Antibody mutations against a stress-response A/B barrel protein

The target is a stress-response A/B barrel domain-containing protein from Rhodococcus: MLNHVVTFKWKQDISDEHIESFHEALSAVSEKIPEVVEYRYGRDLALKPGSGDYAISATFEDVPDFRTYLAHPDHVRLVQEFISVMAESYSSVQIEFASR

The starting antibody Fv, with its heavy-chain and light-chain variable domains, is: VH: QVQLVQSGAEVKKPGASVKVSCKASGYTSTNYGIHWVRQAPGQGLEWMGRILWKTGSTKYAPRLQDRVTMTRDTSTSTVYMELSSLRSEDTAVYYCARASTTREYEDPYWGQGTTVTVSS VL: DVVMTQSPLSLPVTLGQPASISCKSSQSLLPDGTNAALNWFQQRPGQSPRRLIYEVSNLDSGVPDRFSGSGSGTDFTLKISRVEAEDVGVYYCMQDEPFPFTFGQGTRLEIK

Predicted structure:
């Protein structure tokens, strides 16, 4: 399986209301895209200094399902309406779970 | 090195079923998919579907999904593709191919092909 | 289904000369800023297919650097800078982005 992890740092002056709207939009995306096996997202808990502000973790069966997610209209809209406006920066990594 | 060895050629009548095997020699990581691709005589390639080795999860081409079944036997490192209600247009060479589910930079490995002939 | 259309279908080439194969998709293969899932396969006479290129332009292991891929959106190209005798065969483009995965019709490359 593939896990896609994204961390965000918000621009200055991003309100809690904005972040809550993004959270609600992520919930809608998880319901509409069946290729997403597991979808976790939320605010940083402030447990370590230098942490980002928000994270998304999405699980897929394979790379084609991940690409289907990226190209999905609801995901494209999420990026355009929220991420591009709110994020100062983000970084992402795609990992494979090792078989044991 | 990984090798995929497929079962031998088959001759079938219309309405019958065929089951082609694809055996991986050597250790097979659990993070692979086995794809099936067929090629009718003088024609191009058609993707039929794939099965994930770890979970047994399948996806089938919509044109074939009512007639194709893919299974795996982990104890023998073997994948099976079964096609039912055979028609003359199902005459083709059937290939299995193993590809990483995540590491696209890894070369896929192909079986030698299995000829299936459907004739009345 | 995404239709992949290759041009030309038959490509006679003089040994040592360049060759170019076009592949067009019926819809854009480029998701949001990622590489398109456009692959090129070679099938030599009497052999199983072999992938040459994945994600438009990345050569698989052991593929000679005289092969190159390019393109974006709906238009993709495979080039061979200098055709060698071992390059004879049929070349297929294939997309593995939207389900189901689909191949082009194939381009037969032959030495004149």
């Amino acid at each position: 399986m593939l896990n896609h992890v994204v961390t965000f740092k918000w621009k200055q002056d991003i309100s809690d209301e904005h972040i809550e709207s993004f959270h609600e939009a992520l919930s809608a995306v998880s319901e509409k895209i069946p290729e997403v096996v597991e979808y976790r997202y939320g605010r940083d808990l402030a447990l370590k200094p230098g942490s980002g502000d928000y994270a998304i973790s999405a699980t897929f069966e394979d790379v084609p399902d991940f690409r289907t997610y990226l190209a999905h209209p609801d995901h494209v809209r999420l990026v355009q309406e929220f991420i591009s406006v709110m994020a100062e920066s983000y970084s992402s990594v795609q990992i494979e779970f090792a078989s044991r | 090195q990984v090798q995929l060895v497929q079962s031998g050629a088959e001759v079938k009548k219309p309405g019958a079923s065929v089951k082609v095997s694809c055996k991986a020699s050597g250790y097979t990581s659990t993070n692979y998919g086995i794809h099936w691709v067929r090629q009718a005589p003088g024609q191009g390639l058609e993707w039929m579907g794939r099965i994930l080795w770890k979970t047994g999860s399948t996806k089938y081409a919509p044109r074939l999904q009512d007639r194709v079944t893919m299974t795996r036997d982990t104890s023998t490192s073997t994948v099976y593709m079964e096609l039912s209600s055979l028609r003359s247009e199902d005459t083709a060479v059937y290939y299995c191919a193993r590809a990483s589910t995540t590491r696209e930079y890894e070369d896929p490995y192909w079986g030698q092909g299995t000829t299936v002939t459907v004739s009345s | 289904d995404v239709v992949m259309t290759q041009s030309p279908l038959s490509l006679p080439v003089t040994l040592g000369q360049p060759a170019s194969i076009s592949c067009k998709s019926s819809q854009s293969l480029l998701p949001d800023g990622t590489n398109a899932a456009l692959n090129w396969f070679q099938q030599r006479p009497g052999q199983s297919p072999r992938r040459l290129i994945y994600e438009v332009s990345n050569l698989d292991s052991g593929v000679p650097d005289r092969f190159s891929g390019s393109g974006s959106g709906t238009d993709f190209t495979l080039k061979i800078s200098r055709v060698e005798a071992e390059d004879v065969g049929v070349y297929y483009c294939m997309q593995d982005e939207p389900f189901p995965f689909t191949f082009g019709q194939g381009t037969r490359l032959e030495i004149k």

The site on the target includes helical Val63, Pro64, Asp65, Arg67, Thr68, Leu70 and Ala71, loop residues Glu35, Glu61, Asp62 and Ala98, and strand residues Met1, Leu2 and Glu96. Numbering is sequential along each chain. Every structure here is computed, and every outcome reflects how a model rates the predicted interface, with nothing measured. Each mutant is built from and compared with the reference, the best design so far, which is initially the starting antibody.

1. What does heavy-chain Ser100→Ile do in CDR-H3? It is predicted to be damaging. A small hydroxyl side chain becomes a branched hydrocarbon, but neither antibody is placed reliably on the target, so contacts cannot say why. The reference stays.

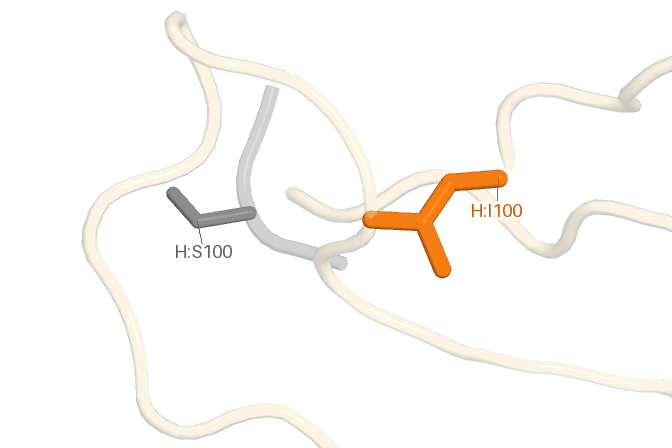
Heavy-chain Ser100→Ile is shown with the old binder laid onto the new pose, the old side chain gray and the new orange; target residues, blue in close-ups, are too distant to draw. Throughout, dashed lines are the polar contacts of just the one model drawn; the discussion ignores those that don't recur across predictions.

2. How do heavy-chain Ser57→Glu and light-chain Glu55→Asp fare together? Predicted binding is reduced, and both are dropped. One adds negative charge to CDR-H2 and the other shortens an acid in CDR-L2. The binding geometry is uncertain, and their effects cannot be separated.

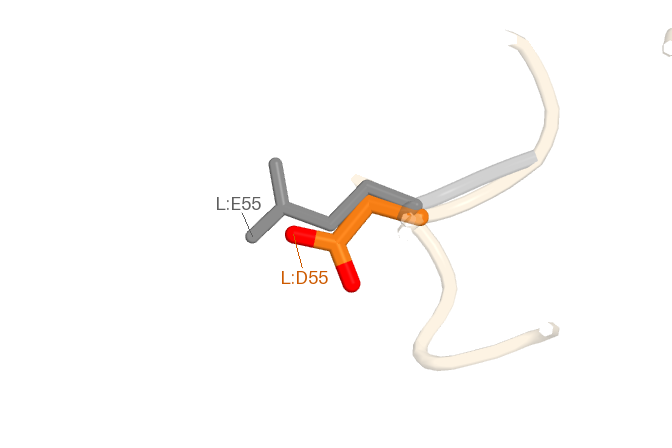
Light-chain Glu55→Asp is shown with the old binder overlaid on the new pose and no target residue in range.

3. What about heavy-chain Thr30→Tyr with heavy-chain Thr101→Leu? The pair is expected to hurt and is set aside. It puts a ring in CDR-H1 and a hydrophobic side chain in CDR-H3, with no dependable complex to explain the result.

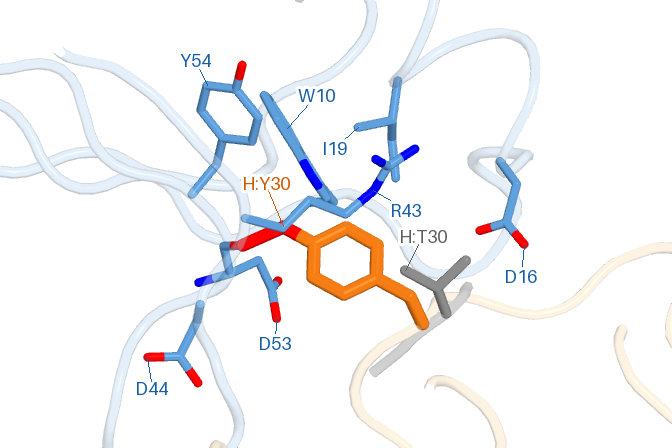
Heavy-chain Thr30→Tyr, with the old binder overlaid on the new pose, appears near target Trp10, Asp16, Ile19, Arg43, Asp44, Asp53 and Tyr54.

4. What follows from heavy-chain Asp107→Ile? The mutation is predicted to be harmful and is not kept. CDR-H3 trades a charge for a nonpolar group, while the antibody's position on the target stays unresolved.

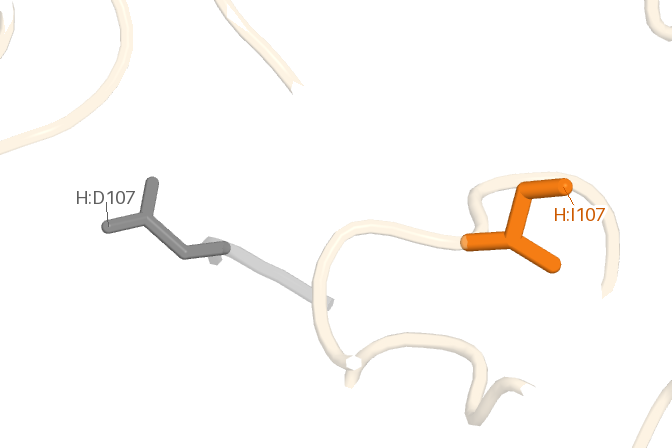
Heavy-chain Asp107→Ile is shown with the old binder overlaid on the new pose and no target residue nearby.

5. How does the antibody respond to light-chain Glu97→Lys? Predicted binding is reduced, so glutamate stays. This reverses a charge in CDR-L3, but without a trustworthy pose no particular repulsion can be blamed.

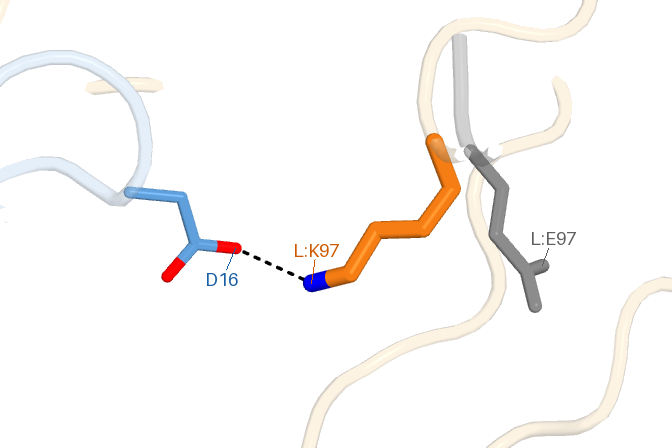
Light-chain Glu97→Lys appears with target Asp16, the old binder overlaid on the new pose.

6. And light-chain Phe101→Leu, in the same loop? It is predicted to be damaging, and phenylalanine is retained. Leucine is also hydrophobic but lacks the flat aromatic face. Whether that is the cause is unclear, since neither structure offers reliable contacts.

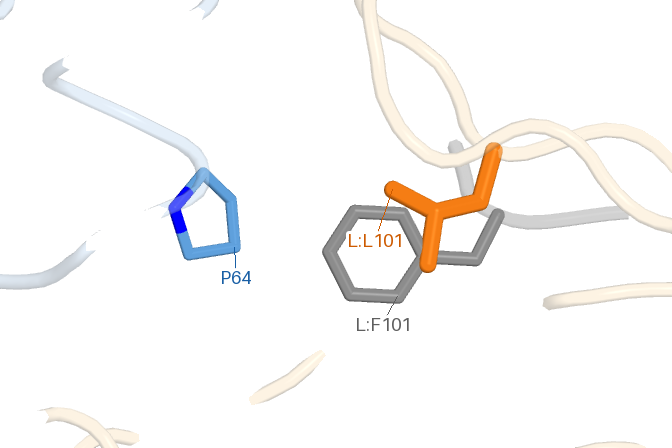
Light-chain Phe101→Leu is drawn with target Pro64.

7. What does light-chain Thr34→Arg bring to CDR-L1? It is expected to hurt and is discarded. Although the site is rich in acids, this added positive charge leaves the antibody without a settled placement.

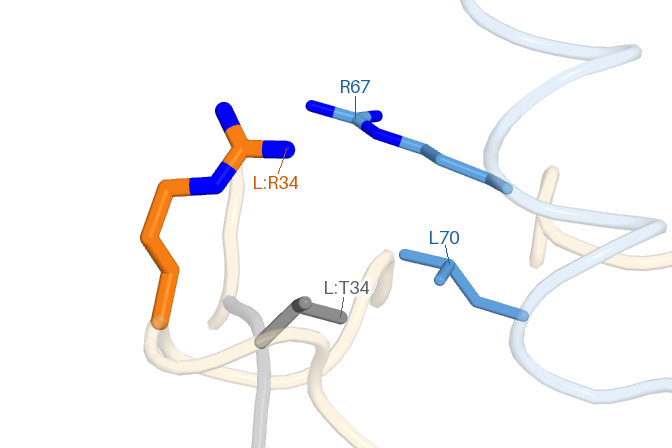
Light-chain Thr34→Arg is drawn with target Arg67 and Leu70.

8. What happens with light-chain Phe99→Tyr? Predicted binding is greatly improved, and this mutant becomes the reference. Where the phenylalanine version has no well-defined pose, the CDR-L3 tyrosine rests against target Pro64 and hydrogen-bonds to target Asp62. Aromatic rings stack well with proline, and a phenolic hydroxyl is a good donor to a carboxylate. Since the hydroxyl is the only addition, its bond probably helps fix the antibody at the start of the helix.

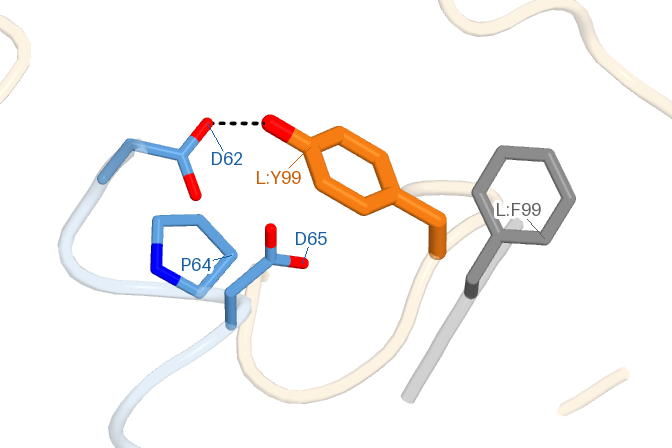
Light-chain Phe99→Tyr is shown with target Asp62, Pro64 and Asp65.

9. What is the effect of heavy-chain Glu104→Pro with light-chain Pro31→Tyr? The combination is predicted to be advantageous, and both mutations enter the reference. In CDR-H3, proline keeps the glutamate's contact with target Val63 but gives up its salt bridge to target Arg67. In CDR-L1, where the old proline has no consistent partner, tyrosine lies against that arginine, hydrogen-bonds to it and forms a backbone-to-backbone hydrogen bond with target Ala71. Light-chain Ala37 loses its contact with the arginine. The tyrosine's interactions may outweigh the lost bridge, or the new proline may stiffen CDR-H3, but neither mutation is tested alone.

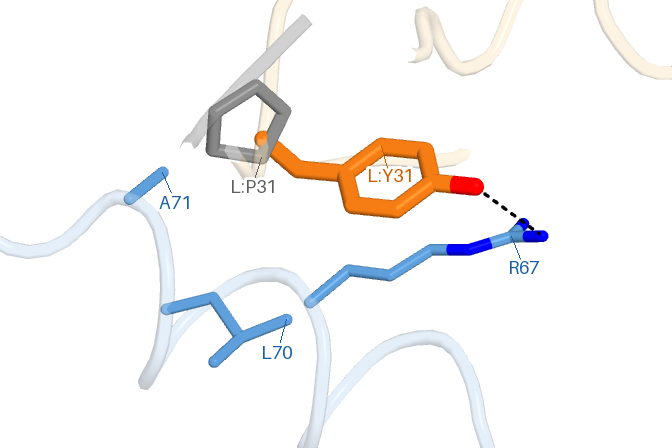
Light-chain Pro31→Tyr is shown with target Arg67, Leu70 and Ala71.

10. How does heavy-chain Thr102→Lys fare? It is predicted to be severely damaging, so threonine stays. This CDR-H3 threonine sits against target Glu96 and hydrogen-bonds to it. Lysine still touches that glutamate and reaches target Met1 and Leu2, but the hydrogen bond disappears with no salt bridge in its place. Heavy-chain Thr101 also loses contact with target Asp62. A short hydroxyl side chain apparently fits here better than a long one of complementary charge.

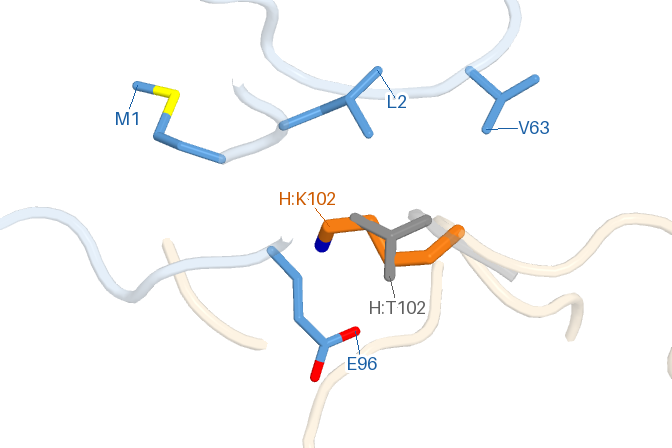
Heavy-chain Thr102→Lys is drawn among target Met1, Leu2, Val63 and Glu96.

11. What does a larger ring do, in light-chain Tyr99→Trp? Predicted binding is reduced, and tyrosine is retained. Tryptophan still meets target Pro64, but hydrogen-bonds to target Asp65 instead of Asp62. Elsewhere, heavy-chain Lys59 gains a salt bridge with target Glu35, while light-chain Tyr31 loses its hydrogen bond to target Arg67. With phenylalanine and tryptophan both behind tyrosine, the position seems to need a ring together with a donor that reaches target Asp62.

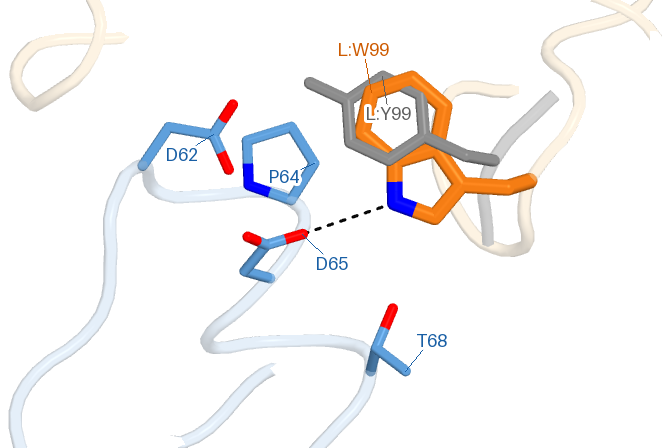
Light-chain Tyr99→Trp appears with target Asp62, Pro64, Asp65 and Thr68.

12. What comes of light-chain Glu97→Leu? It is predicted to be helpful and joins the reference. The glutamate touches target Arg67 and Thr68 and hydrogen-bonds to the latter. Leucine stays against the arginine and bonds to the threonine through its backbone. The gain comes despite losing the backbone bond from light-chain Tyr31 to target Ala71 and the salt bridge from light-chain Asp96 to target Arg67. Leucine may suit the arginine's hydrocarbon stem and cost less to bury than a charge. That reading also fits the lysine mutant, although it has a different background.

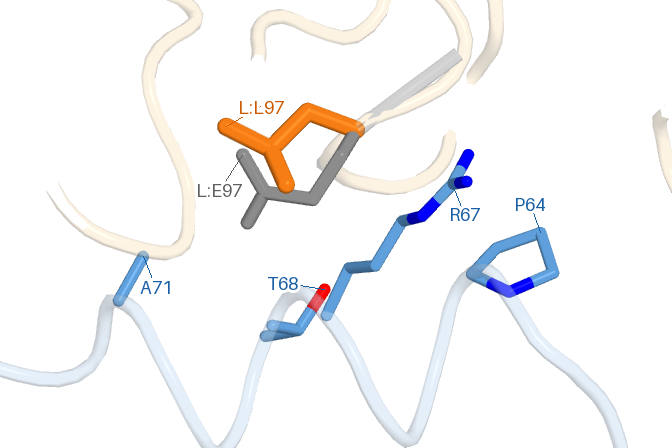
Light-chain Glu97→Leu is shown with target Pro64, Arg67, Thr68 and Ala71.

13. Does light-chain Thr34→Val change anything? It is predicted to be tolerated, with about the same result as the reference, which stays. Neither side chain makes lasting contact with the target, and their shapes are similar. The arginine mutant, made from the starting antibody, cautions against assuming that any residue would do.

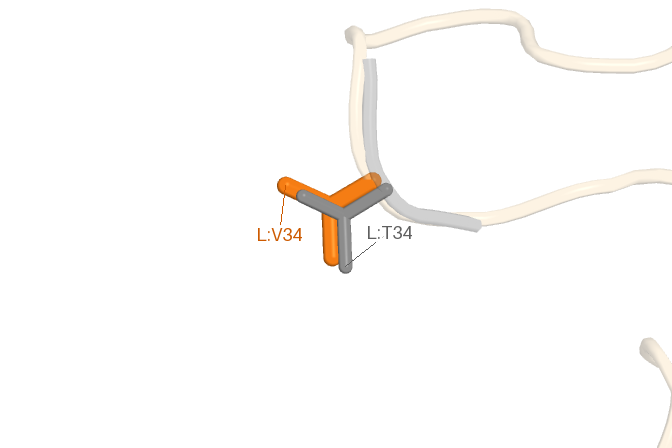
Light-chain Thr34→Val is shown with no target residue close enough to draw.

14. What about heavy-chain Tyr105→Ser with light-chain Pro98→Gln? Predicted binding is essentially unchanged, and neither is carried forward. The CDR-H3 position has no steady partner either way, while the CDR-L3 glutamine leans on target Thr68, which proline only grazes. Light-chain Tyr31 gains contact with target Leu70, and light-chain Ala37 and Asp96 recover their interactions with target Arg67. However, light-chain Tyr31 loses its hydrogen bond to that arginine, and heavy-chain Asn31 no longer rests against target Glu96. The gains and losses plausibly cancel.

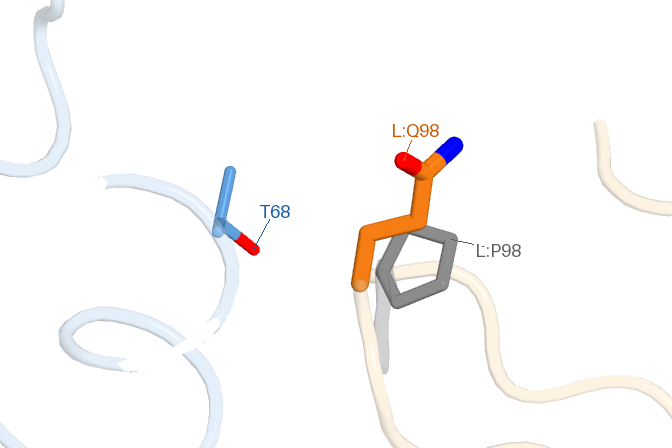
Light-chain Pro98→Gln is drawn with target Thr68.

15. How do heavy-chain Arg50→Asn and heavy-chain Thr101→Trp act together? They are expected to hurt badly and are rejected. In CDR-H2, arginine forms salt bridges with target Glu61 and Asp62, whereas asparagine holds neither. In CDR-H3, tryptophan touches target Val63 but lacks the threonine's backbone-to-backbone bond to it and its contact with target Asp62. Heavy-chain Leu52 also parts from target Glu61, and heavy-chain Thr102 from target Glu96. Heavy-chain Lys59 takes over the bridges to both acids, evidently without making up the difference. Lost charge, added bulk or both could be responsible.

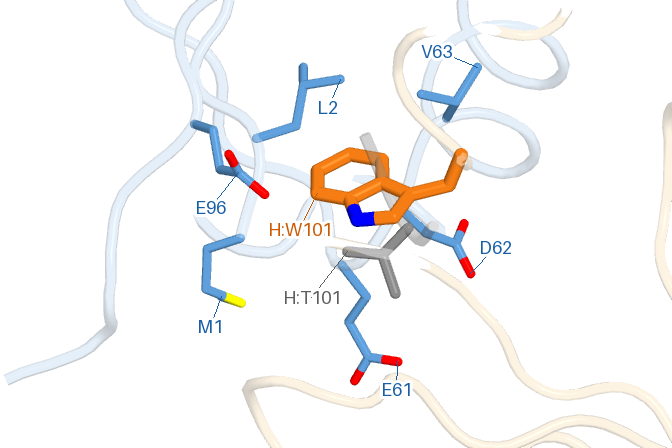
Heavy-chain Thr101→Trp is shown among target Met1, Leu2, Glu61, Asp62, Val63 and Glu96.

16. What results from heavy-chain Arg50→His with light-chain Glu55→Arg? The pair is predicted to be very harmful, and the reference stands. Histidine, shorter and mostly neutral, merely brushes target Asp62 where arginine bridges both acids. In CDR-L2, a glutamate that touches and salt-bridges target Arg67 gives way to a positive charge close to it. Heavy-chain Pro104 also loses contact with target Val63. Light-chain Tyr31 regains its backbone bond to target Ala71, and light-chain Asp96 its bridge to target Arg67. Disrupted charge pairing is the likely cause, though each mutation's share is unknown.

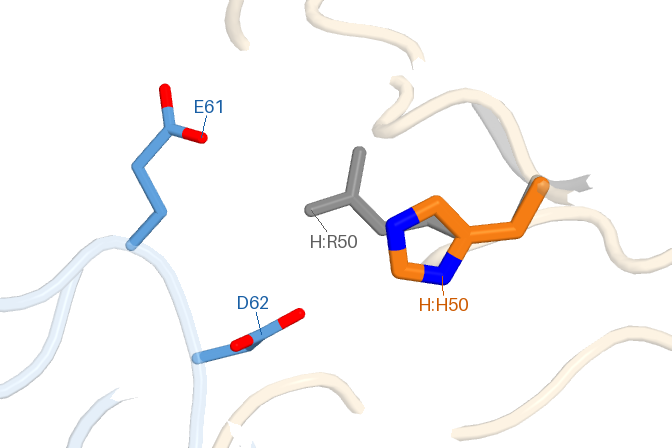
Heavy-chain Arg50→His is drawn with target Glu61 and Asp62.

The best design overall is mutant 12, with predicted binding greatly improved over the start. It carries heavy-chain Glu104→Pro and light-chain Pro31→Tyr, Glu97→Leu and Phe99→Tyr, and its interface is modelled with confidence.

Its sequence is: VH: QVQLVQSGAEVKKPGASVKVSCKASGYTSTNYGIHWVRQAPGQGLEWMGRILWKTGSTKYAPRLQDRVTMTRDTSTSTVYMELSSLRSEDTAVYYCARASTTRPYEDPYWGQGTTVTVSS VL: DVVMTQSPLSLPVTLGQPASISCKSSQSLLYDGTNAALNWFQQRPGQSPRRLIYEVSNLDSGVPDRFSGSGSGTDFTLKISRVEAEDVGVYYCMQDLPYPFTFGQGTRLEIK

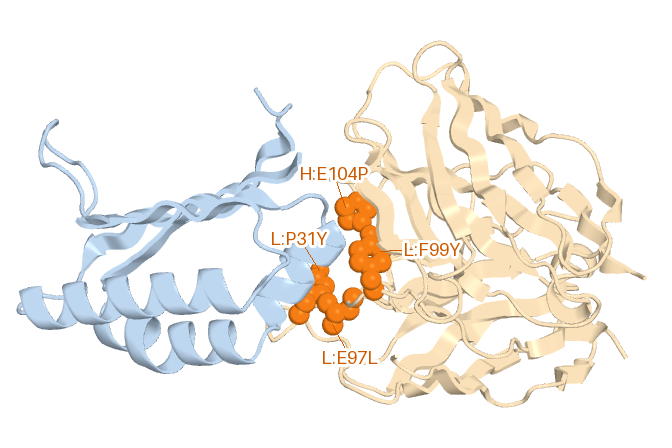
The whole final complex is shown with the target pale blue, the binder pale orange and side chains that differ from the start as orange spheres.

What, then, does this target want from a binder? The predictions most clearly favor tyrosine at light-chain 99, with its hydroxyl bonded to target Asp62 and its ring joining light-chain Phe101 against target Pro64. Around target Arg67 they favor mixed chemistry: nonpolar light-chain Leu97, aromatic light-chain Tyr31 and acidic light-chain Glu55, the last two tested only in paired mutations.

For the target's acids, they favor well-placed positive charges and hydrogen-bond donors. Heavy-chain Arg50, also tested only in pairs, bridges target Glu61 and Asp62, with heavy-chain Leu52 and Ser57 supporting the glutamate, and heavy-chain Lys59 meets target Asp65. Heavy-chain Asn31, Thr102 and Arg103 hold target Glu96, while compact heavy-chain Thr101 and Pro104 engage target Val63.

The predictions argue against lysine at heavy-chain 102 and against phenylalanine or tryptophan at light-chain 99. Less directly, they disfavor bulk at heavy-chain 101, a short neutral residue at heavy-chain 50 and positive charge facing target Arg67.